Changing a minibinder against a Mesorhizobium DUF306 domain-containing protein

The surface this binder covers is mostly beta sheet, with an exposed strand edge, flanking loops and part of a helix. It mixes small side chains with methionines and arginines. The target is a DUF306 domain-containing protein from Mesorhizobium, and the binder has 78 residues. All structures and changes in binding described here are computed, and none has been measured.

Target sequence: MFSILLVQAGSKNAEEASGVSLAGTEWRVLELDGKSADTNVTSTLVFDADGAVSGNGGCNAFRGDVDIEGTTMKFGRLASTMMACEDAKSVQEAVFHAALSQTAAYSVQDGNLMLVDAAGKTVARLGAV

Starting binder: EEKYVKLDDGLIRLPDENGNPVPLKFVGGEGSEEQTIKEIREFLDWMREQVKNDPKFREKYGKVAKKFEEAFEEYLKQ

Backbone model:
Amino acid sequence: MFSILLVQAGSKNAEEASGVSLAGTEWRVLELDGKSADTNVTSTLVFDADGAVSGNGGCNAFRGDVDIEGTTMKFGRLASTMMACEDAKSVQEAVFHAALSQTAAYSVQDGNLMLVDAAGKTVARLGAV
Amino acid sequence: EEKYVKLDDGLIRLPDENGNPVPLKFVGGEGSEEQTIKEIREFLDWMREQVKNDPKFREKYGKVAKKFEEAFEEYLKQ
Repeated sequence: MFSILLVQAGSKNAEEASGVSLAGTEWRVLELDGKSADTNVTSTLVFDADGAVSGNGGCNAFRGDVDIEGTTMKFGRLASTMMACEDAKSVQEAVFHAALSQTAAYSVQDGNLMLVDAAGKTVARLGAV
Repeated sequence: EEKYVKLDDGLIRLPDENGNPVPLKFVGGEGSEEQTIKEIREFLDWMREQVKNDPKFREKYGKVAKKFEEAFEEYLKQ
């Protein structure tokens, strides 16, 4: 008698997390280009139900579109406010915007959203909010 | 004669009623003027909903959102 039953729910969860299940989720930046985010700067990314993304770069609100096919992910242009903030927020915001612009693919690993550029380099790691 | 503010390094600078630029930034590319106007409208609509529904967003971005909406509507009339 088989003592171990392999349930297939795990691969379905991963597929949903990498595709349609991102809709309605909110993420906070933990790392950019392999370096930890400034603990005093909150940068966020929200996927909504209509193929749009929004969030805060660190100082400024932003919104745009995202195109997701399988594991590929491509952000369109992001519209952003241009309020002045302290240097730490402005620096992190610029790096985050650049990471979004460079994104070509993504994965979800252990509750983290990994954004990856066309060369396969992880440009951002975000945690679920 | 100059009916539109040109995009400059992904920025749109729209004149207010006094001719001063009201900043909006685009990150990650360029688009046609028609697509850009559509994207600005969508951004402003989204901001209006956030201002309505989120007191912290309203406190931080409410004045900027109002100024930009006014400048954008004025831009569209020209």

At the start, the binder's third strand pairs with the target's edge strand at Leu78 and Ser80, while two binder helices cover the sheet and loops alongside. Every change is made in the binder, and each variant is compared with the parent sequence, the best design up to that point.

1. With arginine in place of Lys25 and glycine in place of Phe26, predicted binding is about the same. Lys25 made a backbone hydrogen bond to target Ser80, and Phe26 lay against target Arg77 and Ala79. Neither replacement keeps a steady contact. The binder shifts, and its Leu11 and Ile12 reach target Leu78, His97 and Arg77, which may offset the lost strand pairing. The parent sequence stays.

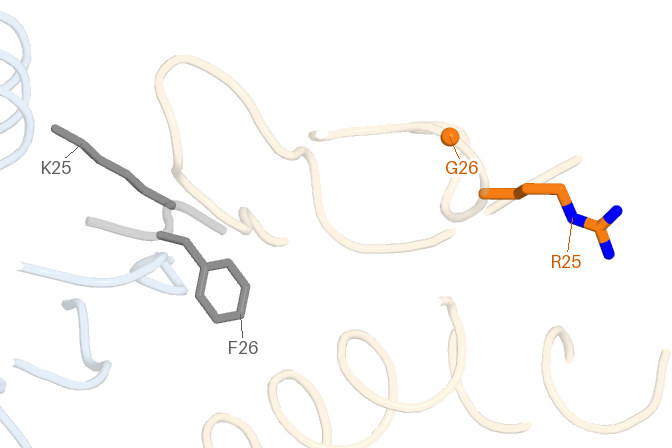
Arginine for Lys25 and glycine for Phe26, with the old binder overlaid on the new pose and old side chains gray, new ones orange; target residues, blue in other close-ups, are too distant to appear. Each close-up shows one of several predicted models, with close polar atoms joined by dashes; the text goes by what most predictions agree on, which may be fewer bonds.

2. Serine in place of Val27, with tyrosine in place of Phe43, ranks lower. On the third strand, serine keeps the backbone bond to target Leu78 and adds another hydrogen bond, but loses valine's contact with target His97. On the first helix, tyrosine bonds to the backbone of target Ala61 but gives up target Ser80 and Thr81. The added polar bonds apparently fail to repay the lost packing.

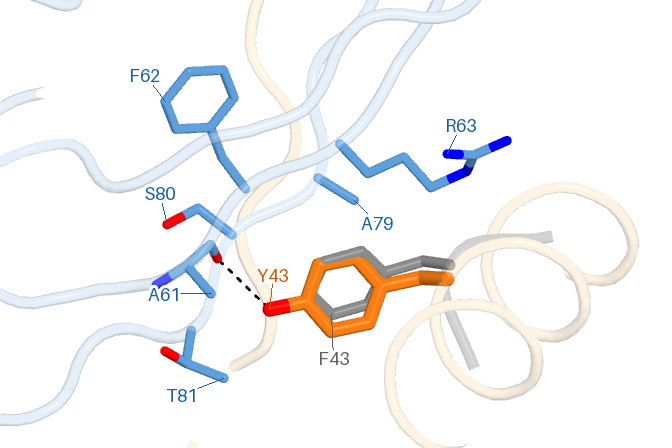
Tyrosine for Phe43, with target Ala61, Phe62, Arg63 and Ala79 to Thr81.

3. Histidine in place of Lys25 and leucine in place of Phe57 make the binder far less likely to bind, by the model. Histidine keeps lysine's contacts with target Ser80 and Met82. Leucine, on the second helix, loses the ring's contact with target Ala61, and binder Phe43 and Met47 slip off target Ser80 and Thr81. That makes position 57 the likelier cause, though it is not changed alone.

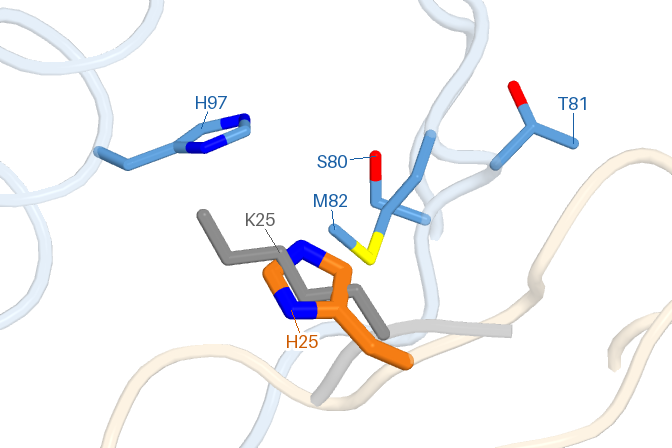
Histidine for Lys25, with target Ser80, Thr81, Met82 and His97.

4. Arginine in place of Leu11 and phenylalanine in place of Tyr61 leave the ranking about level. The second strand loses its contact with target Met82. On the second helix, phenylalanine cannot make tyrosine's hydrogen bonds to target Asn56 and the backbone of Cys59 and Ala61, yet it still sits against target Asn60, Ala61 and Met83. The ring seems to matter more than its hydroxyl. The parent sequence is retained.

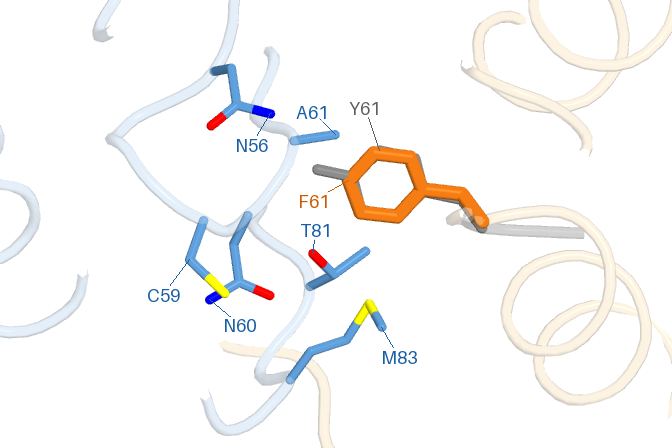
Phenylalanine for Tyr61, with target Asn56, Cys59 to Ala61, Thr81 and Met83.

5. For alanine in place of Trp46 and isoleucine in place of Tyr61, predicted binding is far weaker. The model cannot place this binder reliably, so there are no new contacts to read. Trp46, on the first helix, covered target Ser54, Ala61 and Arg63, and Tyr61 also met target Ala61. Removing both rings probably leaves too little to cover these small residues.

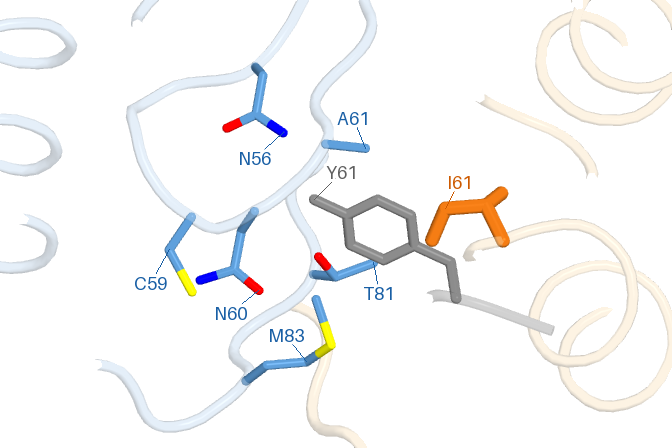
Isoleucine for Tyr61, with target Asn56, Cys59 to Ala61, Thr81 and Met83.

6. The variant with tyrosine in place of Met47 and tryptophan in place of Lys60 ranks lower. Met47, on the first helix, touched target Thr81. Lys60, on the second, bonded to the backbone of target Cys59 and lay against Met83. Neither ring takes over these contacts, and binder Tyr61 loses its bond to target Asn56. Slender, flexible side chains may fit these spots better.

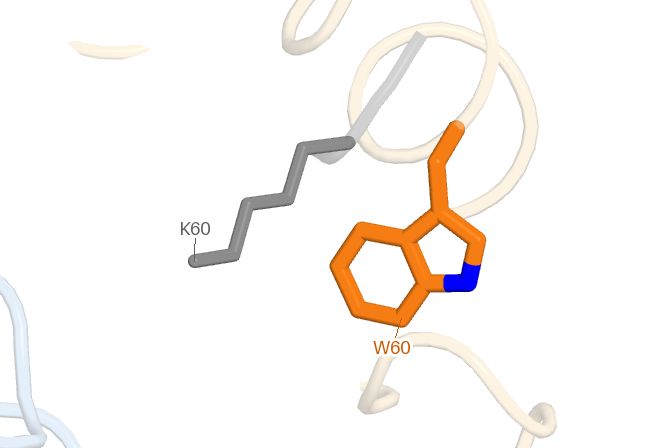
Tryptophan for Lys60, with the old binder overlaid on the new pose and no target residue near enough to show.

7. Tyrosine in place of Glu30, paired with tryptophan in place of Lys60, ranks far lower. Loop position 30 only grazes target Arg77 with either residue. Tryptophan again loses the lysine's contacts, and binder Tyr61 loses its bonds to target Asn56 and Cys59. The shared tryptophan is a reasonable suspect in both variants, but the contacts do not clearly explain the larger drop here.

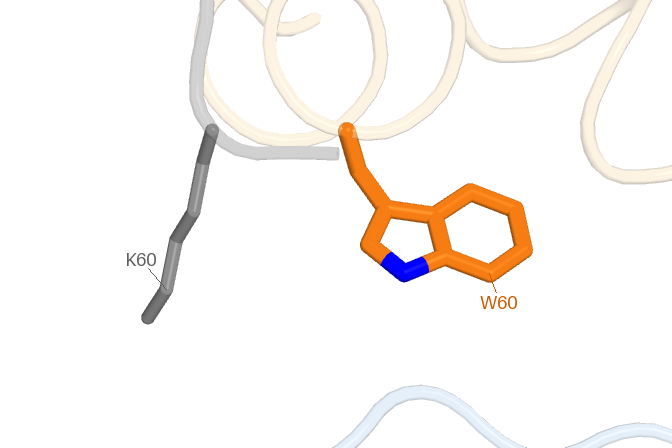
Tryptophan for Lys60 in this variant, with the old binder overlaid on the new pose and no target residue within range.

8. With glutamine in place of Leu24 and phenylalanine in place of Trp46, the binder is less likely to bind, by the model. Leu24, on the third strand, rested against target Ser80, whereas glutamine merely brushes target Met82. Phenylalanine still meets target Ser54 and Arg63 but no longer reaches Ala61. Both changes give up nonpolar contact, and either could account for the decline.

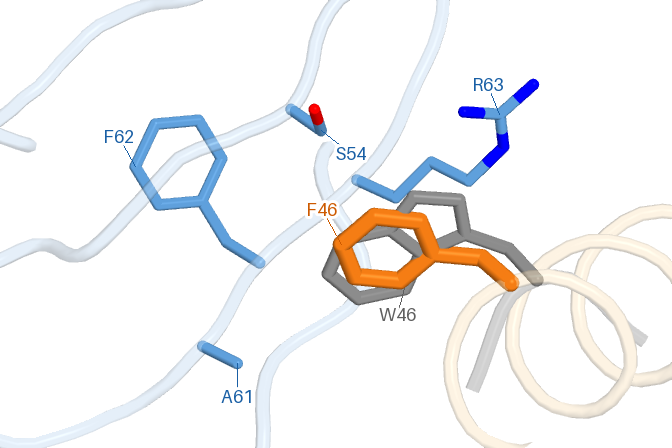
Phenylalanine for Trp46, with target Ser54, Ala61, Phe62 and Arg63.

9. Asparagine in place of Phe43 and aspartate in place of Phe57 give far weaker predicted binding. No dependable pose emerges. Phe43 spanned target Phe62, Arg63 and Ala79 to Thr81, and Phe57 met target Ala61. Short polar side chains cannot fill the same space and are costly to bury. They might also destabilize the binder's own helices.

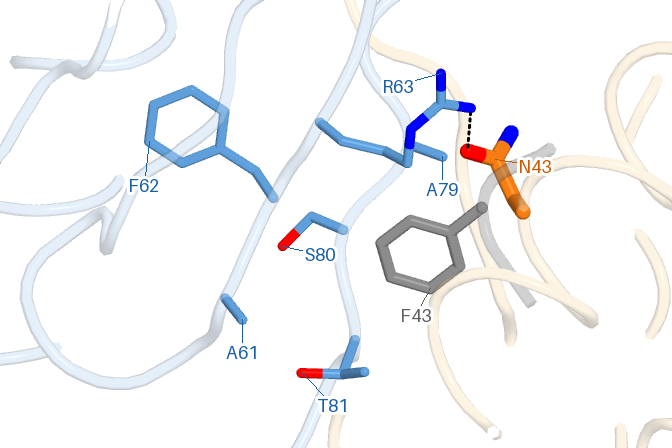
Asparagine for Phe43, with target Ala61, Phe62, Arg63 and Ala79 to Thr81.

10. Combining arginine in place of Lys25 with serine in place of Phe57 lowers the ranking. Arginine preserves the contacts with target Ser80 and Met82, as expected where the hydrogen bond comes from the backbone. Serine misses target Ala61, and binder Phe43 and Met47 slip as they did in variant 3. This suggests that Phe57 also helps seat its neighbors.

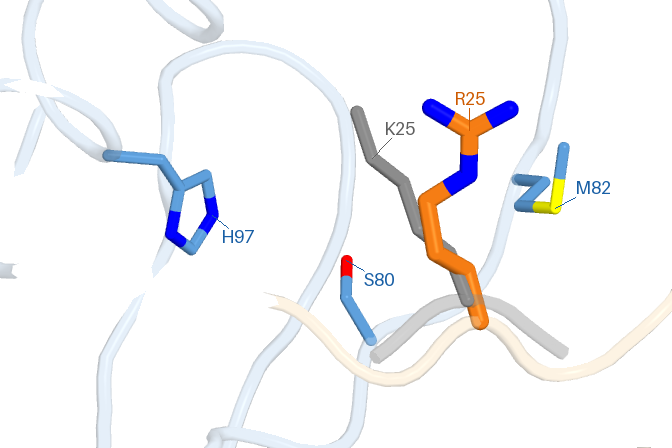
Arginine for Lys25, with target Ser80, Met82 and His97.

11. Asparagine in place of Gly28, with isoleucine in place of Phe43, is far less likely to bind, by the model. Again the binder's position is uncertain. Gly28, in a loop, only skimmed target Arg77 and Ser101, while Phe43 lay at the center of the interface. Isoleucine is hydrophobic but branched and poorly suited to replacing a flat ring, so it is the more plausible cause.

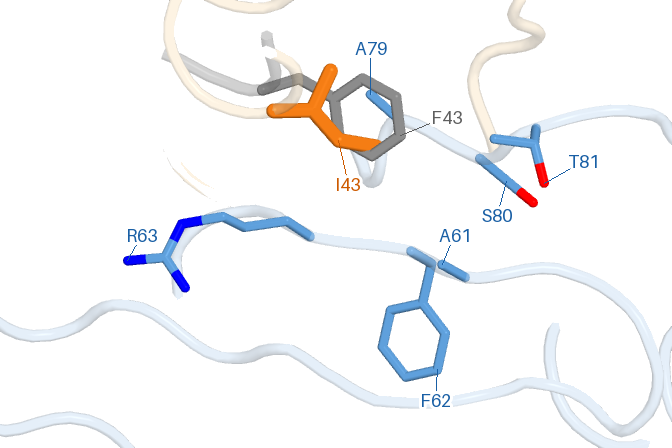
Isoleucine for Phe43, with target Ala61, Phe62, Arg63 and Ala79 to Thr81.

12. With tyrosine in place of Pro23 and isoleucine in place of Val27, predicted binding is stronger. Both sit on the third strand. Tyrosine keeps the contact with target Met82 and, unlike proline, has a backbone NH available for strand pairing. Isoleucine keeps the backbone bond to target Leu78 and the contact with His97, and now also nestles against Leu78. Either change could help, and both enter the parent sequence.

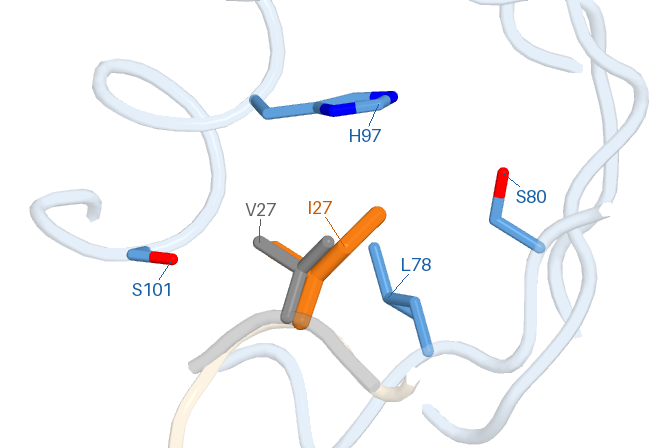
Isoleucine for Val27, with target Leu78, Ser80, His97 and Ser101.

13. Tyrosine in place of Gly31 and glutamate in place of Thr36 rank far lower. On the first helix, threonine's hydrogen bond to target Arg77 becomes a salt bridge, and binder Glu39 gains contact with the same arginine. Loop position 31 hardly meets it before or after. These contacts do not explain the drop, though losing glycine might strain the loop.

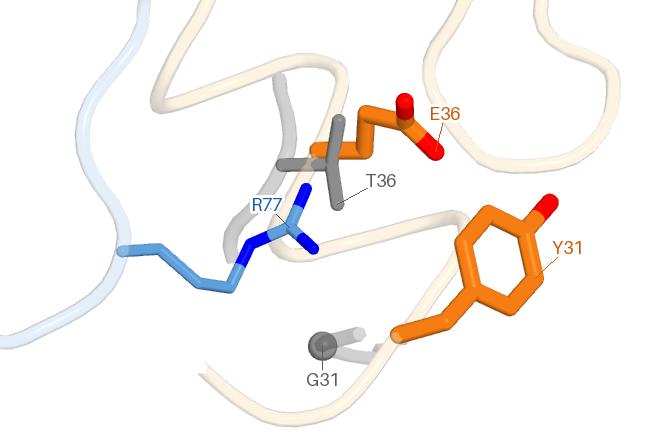
Glutamate for Thr36 and tyrosine for Gly31, with target Arg77.

14. Aspartate in place of Lys6, together with phenylalanine in place of Tyr61, ranks higher. Position 6, on the first strand, has no steady target contact with either residue. Phenylalanine gives up the hydrogen bonds to target Asn56 and Cys59, keeps Asn60, Ala61 and Met83, and adds Thr81. Better packing may contribute, but phenylalanine brought no net gain in variant 4, with a different partner and parent, so the credit is uncertain. Both changes are carried forward.

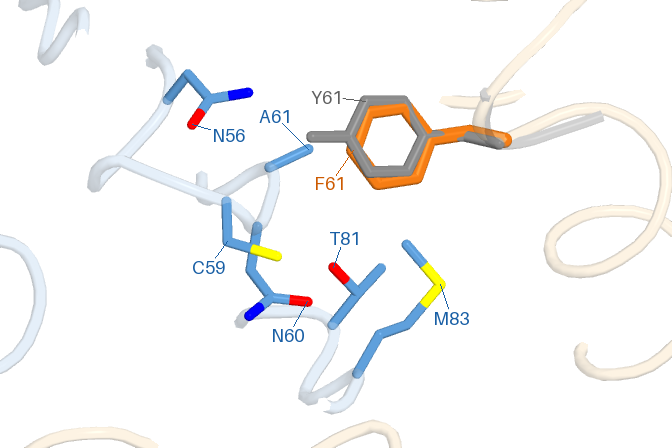
Phenylalanine for Tyr61 in this variant, with target Asn56, Cys59 to Ala61, Thr81 and Met83.

15. Glutamate in place of Gly28 and alanine in place of Gly31 leave predicted binding essentially unchanged. Both loop glycines only grazed target Arg77. Glutamate now hydrogen-bonds to target Ser101, and alanine rests against Arg77. Such contacts at the rim may be worth little because water competes for them. The parent sequence stays.

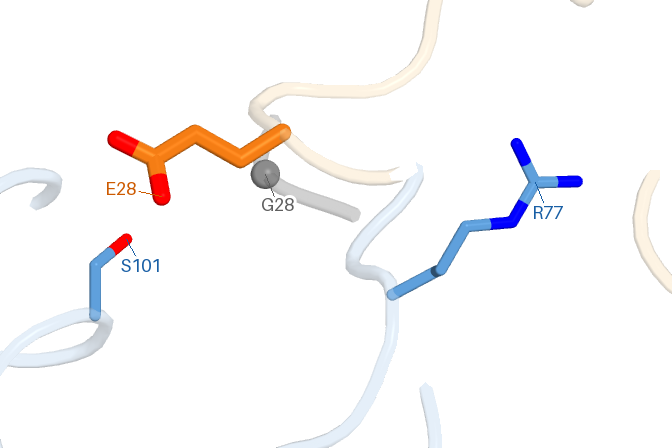
Glutamate for Gly28, with target Arg77 and Ser101.

16. With lysine in place of Glu59 and isoleucine in place of Val64, the binder is about as likely to bind, by the model. On the second helix, position 59 makes no steady target contact with either charge. Valine only brushed target Met83, while isoleucine reaches target Thr81, and binder Phe43 gains target Ala61. The extra packing brings no clear benefit, and neither change is kept.

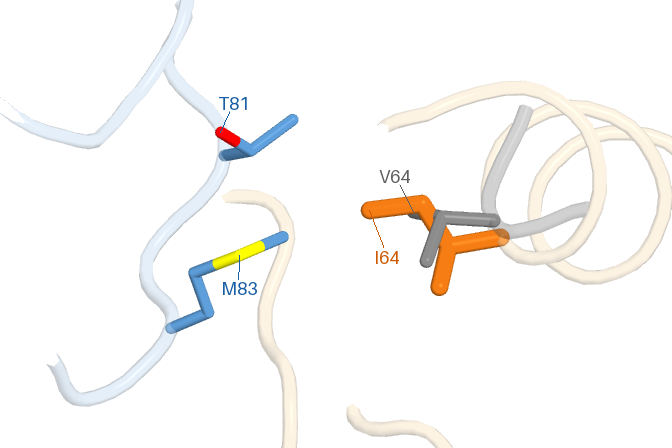
Isoleucine for Val64, with target Thr81 and Met83.

17. For glutamate in place of Gly28 and arginine in place of Ile37, predicted binding is weaker. Glutamate touches target Ser101, this time without a hydrogen bond. Position 37, on the first helix, has no steady target contact either way. Since variant 15 tolerated the glutamate, arginine is the likelier cause, perhaps by disturbing the binder's own packing.

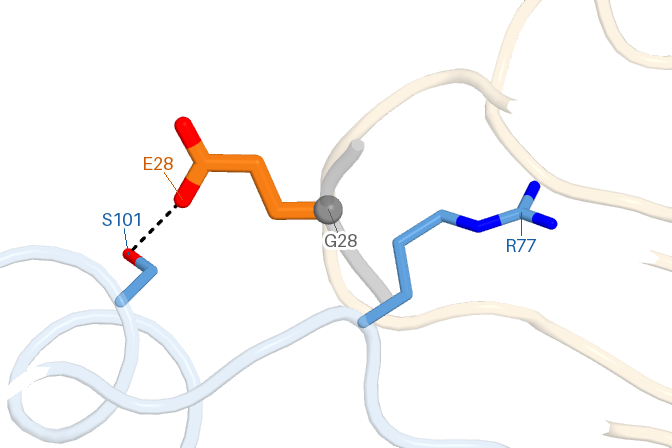
Glutamate for Gly28 in this variant, with target Arg77 and Ser101.

18. Glutamate in place of Lys56 and arginine in place of Lys66 rank about the same. Neither of these second-helix positions contacts the target steadily before or after, which fits the lack of effect. The parent sequence is retained.

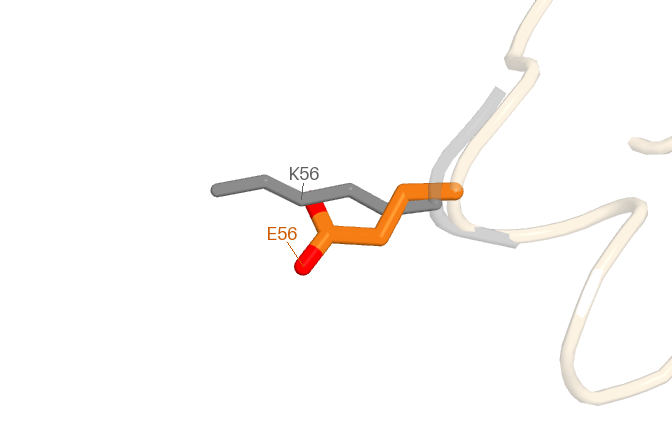
Glutamate for Lys56, with no target residue close enough to show.

The best design is variant 14, which carries Asp6, Tyr23, Ile27 and Phe61. It ranks far higher than the start, and its interface is predicted with confidence. Its Tyr23 makes a backbone hydrogen bond to target Met82, extending the strand pairing.

Final binder: EEKYVDLDDGLIRLPDENGNPVYLKFIGGEGSEEQTIKEIREFLDWMREQVKNDPKFREKFGKVAKKFEEAFEEYLKQ

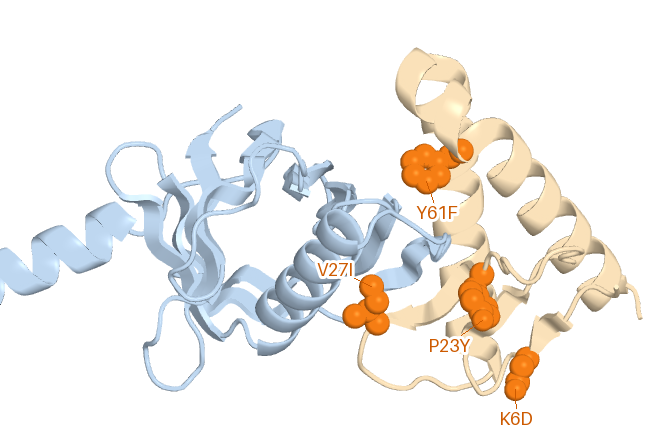
The final complex, with the target pale blue, the binder pale orange and the side chains that differ from the start as orange spheres.

For this target, the predictions favor a binder strand whose positions 23, 25 and 27 pair through the backbone with target Met82, Ser80 and Leu78. Tyrosine at 23 and a branched hydrophobic residue at 27 suit that strand, while position 25 can hold its contacts with several side chains.

On the helices, they favor aromatic rings over the target's sheet: phenylalanine at binder positions 43 and 57, tryptophan at 46, and a ring at 61 that needs no hydroxyl. Flexible Met47 and Lys60 meet target Thr81 and the Cys59 backbone, while binder Thr36 and Glu39 provide polar partners for target Arg77.

The predictions argue against shrinking those rings or trading them for polar side chains, putting tryptophan at binder position 60, or counting on added hydrogen bonds and salt bridges at the rim. Because every variant changes two residues, these preferences for individual positions remain inferences.